# A nanobody against the helical face of a RecO domain

This site asks a binder to meet nonpolar and charged side chains in the same small space. On a mostly helical surface, leucines, valine and phenylalanine lie among lysines, arginines and glutamates, so covering one kind of group can mean burying the other. The target is a DNA replication/recombination mediator RecO N-terminal domain-containing protein from Verrucomicrobiota, possibly one domain of it, and the binder is a 116-residue nanobody.

Target sequence: MPDPELEIRGVLLNQEDTGENFSRLTLFSTHGLLRCLLRKSRKLSAVSPPDLFDEVEIILQPPKNQGISFVKEYQVLQKRMSLAMDRSRFETAGFLARFYIDNGEHLLDSPQFYRILQNALGSLLEDGFPPTVLVKSLFLFAREEGLPVKESWLSDLPSKTLEQAVTLLKRPVKESGDLNDLVPSLLESLCQWLRTDTELRC

Starting nanobody: QVQLQESGGGLVQPGGSLRLSCAASGDSGTFYSAGWYRQSPGKQRELVATIYSNGNTEHVYSVKGRFTISRENAKNAWYLQMNSLKPEDTGVYYCHALDAWLGNSWGQGTQVTVSS

The two are predicted to dock like this:
Amino acid sequence: MPDPELEIRGVLLNQEDTGENFSRLTLFSTHGLLRCLLRKSRKLSAVSPPDLFDEVEIILQPPKNQGISFVKEYQVLQKRMSLAMDRSRFETAGFLARFYIDNGEHLLDSPQFYRILQNALGSLLEDGFPPTVLVKSLFLFAREEGLPVKESWLSDLPSKTLEQAVTLLKRPVKESGDLNDLVPSLLESLCQWLRTDTELRC
Amino acid sequence: QVQLQESGGGLVQPGGSLRLSCAASGDSGTFYSAGWYRQSPGKQRELVATIYSNGNTEHVYSVKGRFTISRENAKNAWYLQMNSLKPEDTGVYYCHALDAWLGNSWGQGTQVTVSS
């Protein structure tokens, strides 16, 4: 039986040229990590391709064999080009993209992790310290992946740092500015734990 | 800890409208996302709509154009306006919140029945 066309909502995490005629897109979607080919248009009137971090809806042509799917149609649902206007926001979004590319094929509940990613990217567009968004998003990711991030990483922090980290994790990003000096070292500590105590790449 | 309490469910005729409300109590000032799920008899719980911290919304295709999620940050509450109800919308509706510290939080559910 021919496979039906797939209509998928996702976030563009990477886009790279494949020869002169195609771009290879990597998305994290409600169906998990997805790679597909988008044909480049050479006509001036063509619809512009999506940019990094855009939320898109795509229709995939089923592959004839076990090859890569091609994009039949796409629509940009949300532009996130403003992330590129701030270095810290762009670097944080890039970190999230790499994290989901490196770790996204292990996820069993892709819709939940899609919502985690969407909220993190949306939060980066608001006032607040981007590394705080990253700490909170990675903590939640690890927790929802079933990793013992509270019991192992958090509980092993020195007492004062533990108290501050719990406060950070409980507070809204925009109300956490008094903790900003802590956040880079906390993020590095969390990433180190992920790298050494789990199978996740960070 | 946070508690979520739904209200606004009931019996309604096809084509009718209902407005569900979720009130959150507790110390969390902002959820990563807040939303509504539903469960029909014999089926798994499914997402209906989500609103993110930045105000962006997502609705499952079967309710798009008929249901609208909204959020009232000052009251720590969110709502589901349900219009043009169909018998297929019958089920128990659960409010849901996702937070970095608390993870998933669920309400107890409110029954929505769409029947002649």

All structures and binding effects here come from computation, and none is an experimental observation. Residues are numbered sequentially along each chain, without an antibody numbering scheme. Each variant is built on and compared with the parent, the best design up to that point.

## CDR2 beside target R115

The double swap T50V/Y52F is expected to give a much weaker binder. In the parent, both CDR2 residues rest against target R115, and Y52 also reaches Q118 and N119. The variant has no reliable bound pose, so its contacts cannot be read. Each swap removes a hydroxyl from a polar neighborhood, a plausible cost, but this pair cannot show which matters more.

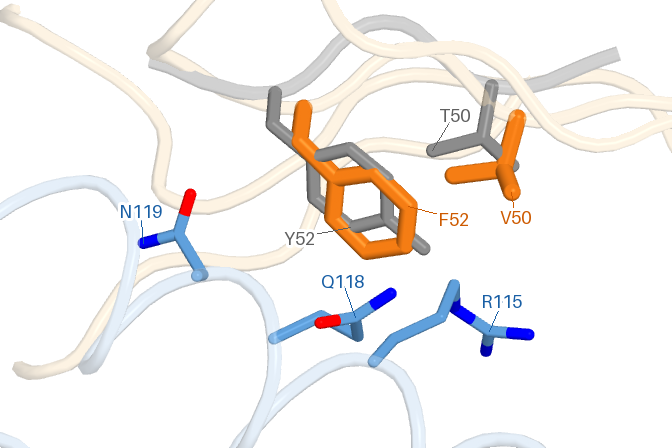
T50V/Y52F beside target R115, Q118 and N119, with old side chains gray, new ones orange and target residues blue. In every panel, a dashed line is a polar contact in that particular model; the text follows the consensus of the predictions, so the two can differ.

## CDR3 and the target's helices

With L102E/N104S, the nanobody is expected to be a stronger binder. Binder L102 offers only a backbone hydrogen bond to target R143; glutamate keeps it and adds a salt bridge to K150. Binder N104 hydrogen-bonds to target Q112 and E144, whereas serine concentrates on E144, through both backbone and side chain. Elsewhere, binder T30 gains a hydrogen bond to the target K170 backbone, and several contacts with target N119 disappear. The new charge pair is an attractive explanation, though neither swap is tested alone. Both carry forward in the new parent.

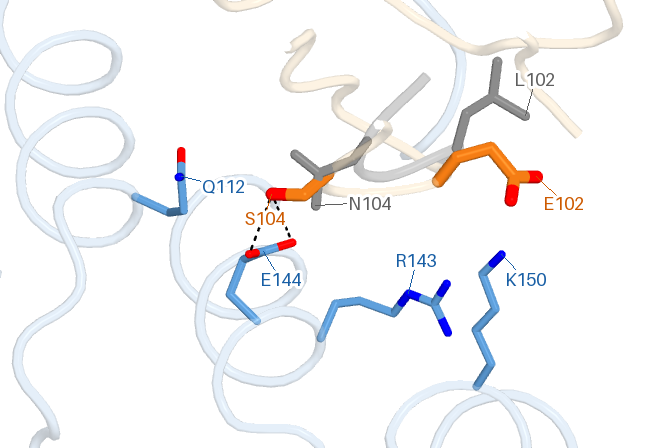
L102E/N104S with target Q112, R143, E144 and K150.

W101R is expected to bind far more weakly. The parent's tryptophan lies against target F139, L154, V166, L169, K150 and K170, and its backbone hydrogen-bonds to K150. With arginine, the nanobody adopts a different pose in which this residue only grazes target E7. A flexible cation is probably a poor substitute for a broad ring on a nonpolar patch edged with lysines.

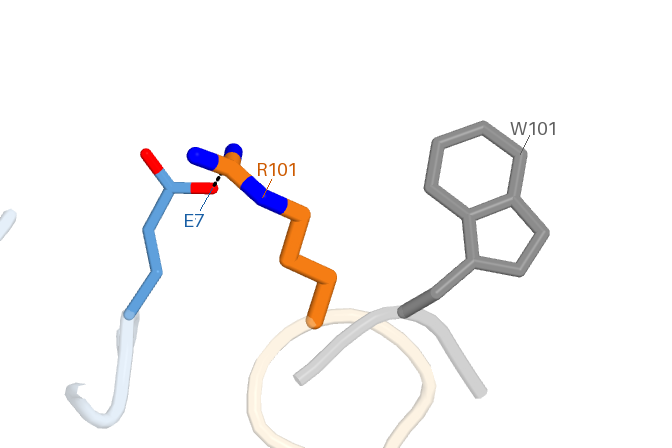
W101R near target E7, with the old binder laid onto the new pose.

A much weaker binder is also expected from D99P. Aspartate and proline alike make only glancing contact with target L140, and new contacts even appear elsewhere, including a salt bridge from binder E58 to target R115. The contacts therefore do not explain the loss. Proline removes a backbone NH and restricts the chain, which may disturb the shape of CDR3.

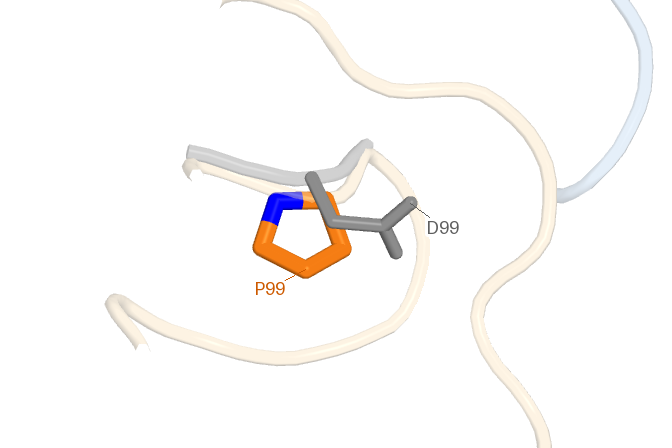
D99P, with no target residue close enough to be drawn.

S104D makes for a weaker expected binder. Serine's two hydrogen bonds to target E144 give way to a salt bridge with R115, but the new carboxylate also sits close to that of E144. The pose shifts, and binder T30 loses its hydrogen bond to target K170. Repulsion and the lost bonds seem to outweigh the added charge pair.

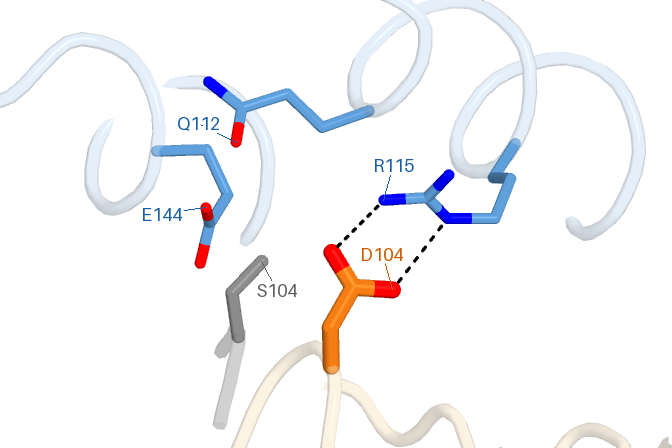
S104D among target Q112, R115 and E144.

For L98V, the expectation is a far weaker binder. Binder L98 spans target R115, L140 and E144, while valine, one carbon shorter and branched nearer the backbone, reaches only L140. New packing by binder Y52 and Y61 does not make up the difference. Leucine's reach probably helps fill the space between the target's helices.

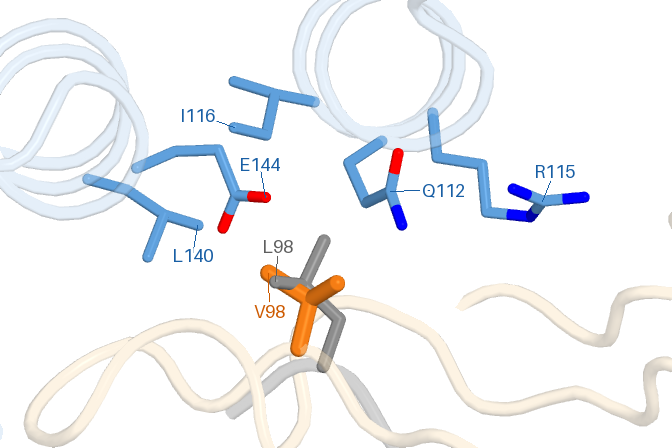
L98V with target Q112, R115, I116, L140 and E144.

## Small side chains facing target R115

T50S is expected to bind about as well as the parent. Serine keeps threonine's hydrogen bond to target R115 but gives up its packing there, and binder E58 gains a salt bridge to the same arginine. The methyl group appears dispensable when the hydroxyl remains. With no clear gain, the parent keeps T50.

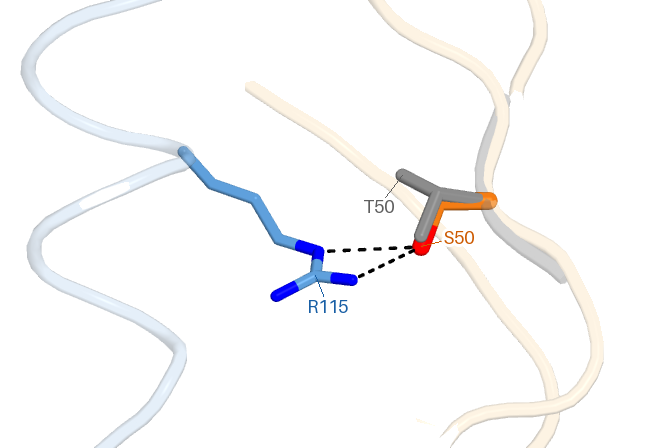
T50S next to target R115.

The CDR1 swap S33R is expected to produce a much weaker binder. The parent's serine only brushes target R115, and with arginine no trustworthy pose emerges. A long positive side chain here could both crowd and repel R115, although there is no dependable structure to confirm it.

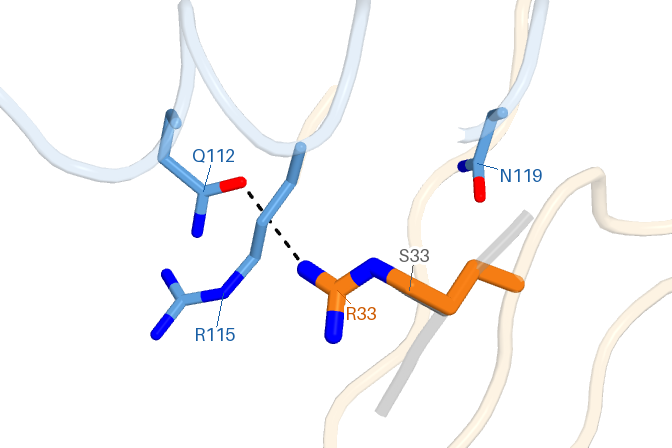
S33R with target Q112, R115 and N119.

## The patch around target L169 and its surroundings

W101E is expected to be a far weaker binder, and it too lacks a convincing pose. Glutamate might in principle pair with target K150 or K170, but it cannot reproduce the tryptophan's coverage of F139, L154, V166 and L169. Since either charge fares badly at binder position 101, the large nonpolar surface is probably what counts.

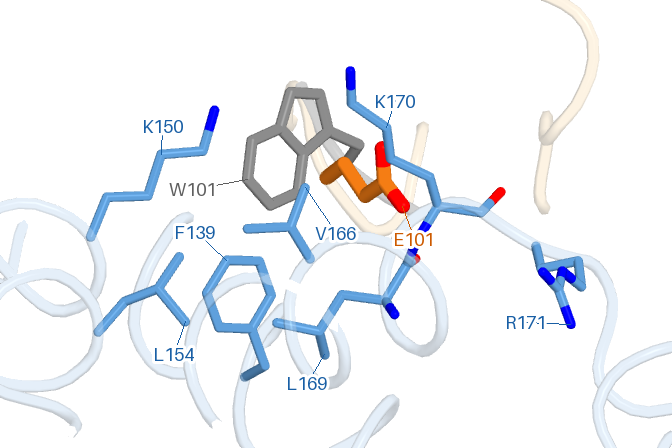
W101E laid onto the parent's pose, with target F139, K150, L154, V166, L169, K170 and R171.

Together, G29K/N54R give a weaker expected binder. In CDR1, G29 lightly touches target K170, and lysine finds no lasting partner. In CDR2, N54 only skims target E126, while arginine packs against G122 and E126. Meanwhile binder T30 loses its contacts with target K170 and P172, and binder E102 loses its backbone bond to R143. Those losses may outweigh the added packing, but the two swaps cannot be separated.

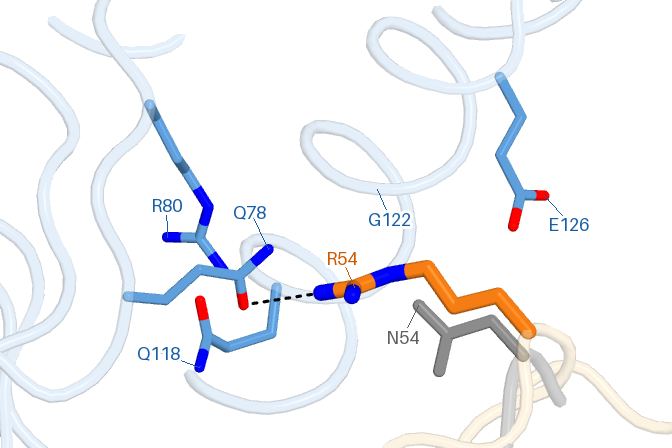
N54R, from the G29K/N54R variant, with target Q78, R80, Q118, G122 and E126.

A100T is expected to make a stronger binder. This CDR3 alanine sits loosely among target K136, F139, L140 and L169. Threonine packs against K136 and hydrogen-bonds to the L169 backbone, so a slightly larger side chain with a hydroxyl seems to use space that alanine leaves empty. Binder S33 and A34 also gain hydrogen bonds to target R115, and binder Y52 regains contact with N119. T100 joins E102 and S104 in the parent.

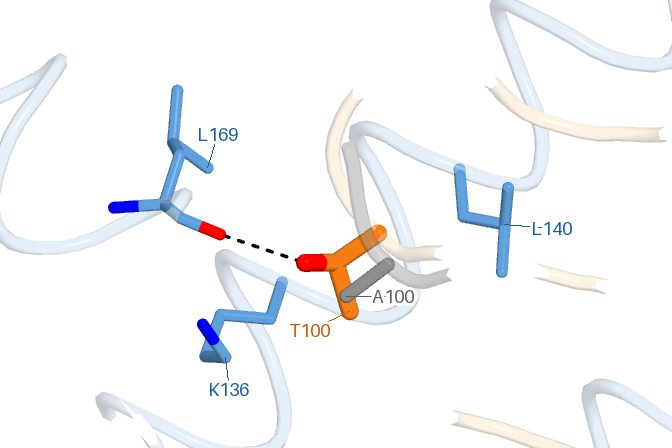
A100T with target K136, L140 and L169.

## Along the helix from target Q112 to N119

On its own, Y52F is expected to be a weaker binder. Phenylalanine keeps tyrosine's packing on target R115 and Q118 but loses N119. Binder Y37 also loses target P111 and Q112, and binder A34 its bond to R115, despite new polar contacts elsewhere. The tyrosine hydroxyl probably helps seat the ring along this polar helix. That may account for part of the T50V/Y52F result, though the parents differ.

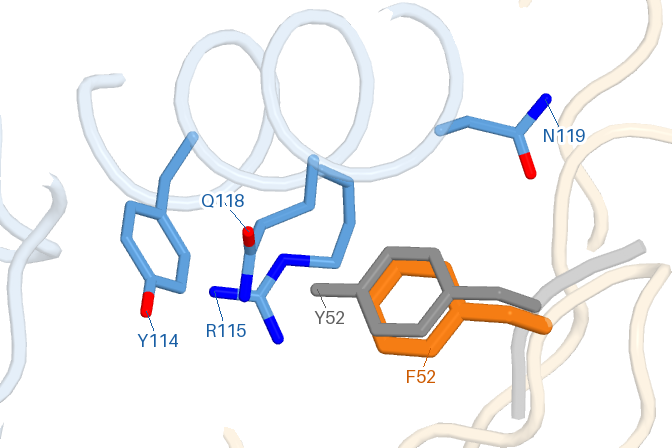
Y52F with target Y114, R115, Q118 and N119.

G35V leaves expected binding essentially unchanged. Valine packs against target R115, which glycine hardly reaches, and binder L98 also gains contact with that arginine. In exchange, binder A34 loses its bond to R115 and binder Y37 its contacts with target P111 and Q112. The gains and losses appear to cancel, and G35 stays.

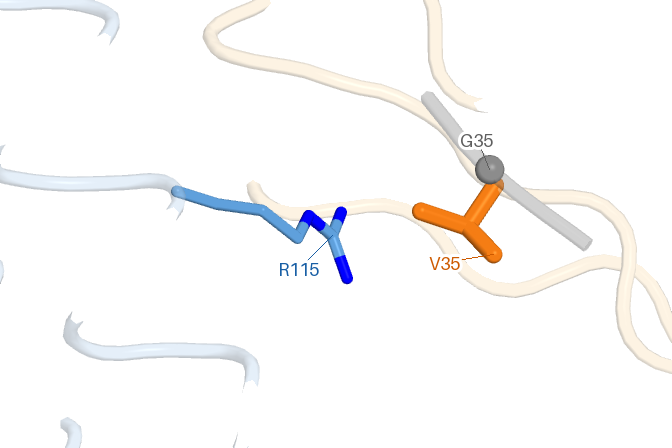
G35V against target R115.

A weaker binder is expected from S104Y. Tyrosine packs on target Q112 and R115, hydrogen-bonds to R115 and keeps the backbone bond to E144, but serine's side-chain bond to E144 is gone. Binder S33 and A34 also lose their hold on target R115. As with aspartate, trading a hydrogen bond to E144 for contact with R115 seems a poor exchange.

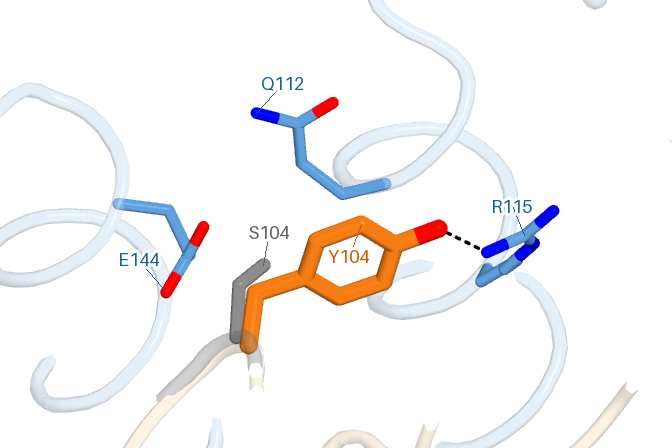
S104Y among target Q112, R115 and E144.

L98F is expected to be a much weaker binder. The ring retains leucine's contacts with target L140 and E144 and adds Q112, yet binder S33 and A34 lose their bonds to target R115, and binder Y37 comes off P111. Milder variants show similar losses, so these do not explain the size of the drop. With both valine and phenylalanine faring badly, the position probably needs leucine's particular size and shape.

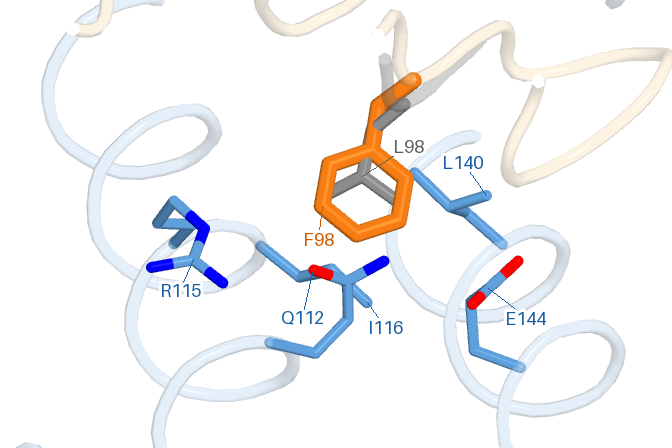
L98F with target Q112, R115, I116, L140 and E144.

Y32I, in CDR1, is expected to yield a stronger binder. Tyrosine packs on target I116, N119 and L140, whereas isoleucine keeps only N119, and the bonds from binder S33 and A34 to target R115 are lost. However, binder T30 gains a backbone-to-backbone hydrogen bond with target K170, and binder E58 a salt bridge with R9. Both also appear in the Y52F variant, so the contacts alone do not explain the improvement. The smaller side chain may let CDR1 settle more comfortably. This swap is kept.

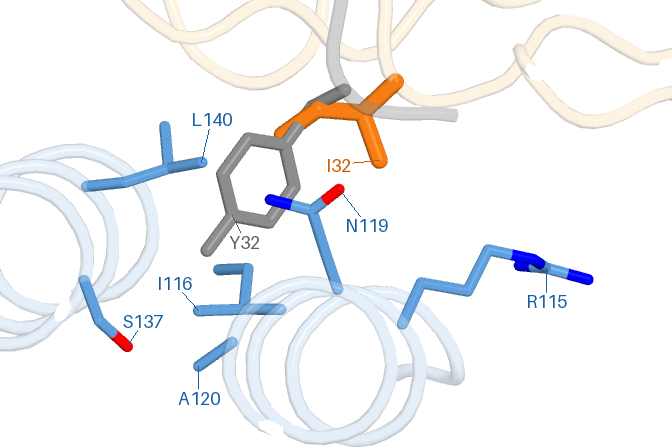
Y32I with target R115, I116, N119, A120, S137 and L140.

## The assembled interface

The best design is Y32I/A100T/L102E/N104S. It is expected to be a much stronger binder than the starting nanobody, and its interface is modelled with confidence.

Final sequence: QVQLQESGGGLVQPGGSLRLSCAASGDSGTFISAGWYRQSPGKQRELVATIYSNGNTEHVYSVKGRFTISRENAKNAWYLQMNSLKPEDTGVYYCHALDTWEGSSWGQGTQVTVSS

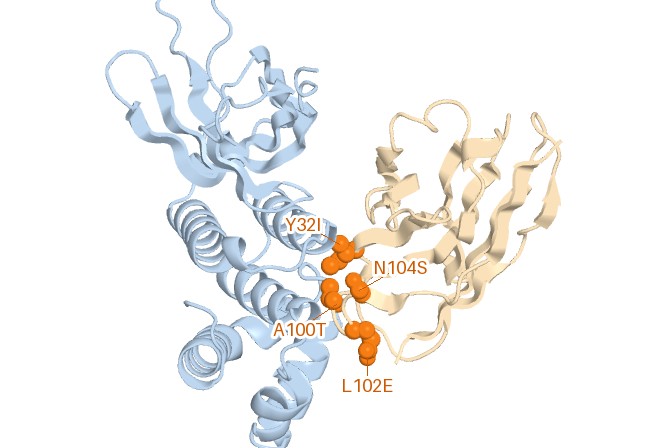
The whole final complex, with the target pale blue, the binder pale orange and side chains that differ from the start as orange spheres.

## What this target wants

The predictions favor an interface built around CDR3. Binder position 101 needs a large nonpolar side chain, here tryptophan, over target F139, L154, V166 and L169, and position 98 prefers leucine near target L140. Around them, threonine at 100 bonds to the target L169 backbone. Glutamate at 102 and serine at 104, favored as a pair, meet target K150 and E144 respectively.

Along the target's R115 helix, the models favor tyrosine at binder position 52, accept threonine or serine at 50, and prefer isoleucine to tyrosine at 32. Binder D27 and T30 at target K170, Y37 and H96 at target Q112, and E58 at target R9 complete the modelled interface, though none is tested by a swap.

The predictions argue against charge at binder position 101, proline at 99, arginine at 33, valine or phenylalanine at 98, and an acid or bulky ring at 104. An extra contact or salt bridge is no guarantee of stronger predicted binding here, so each swap is best judged by what it displaces as well as what it adds.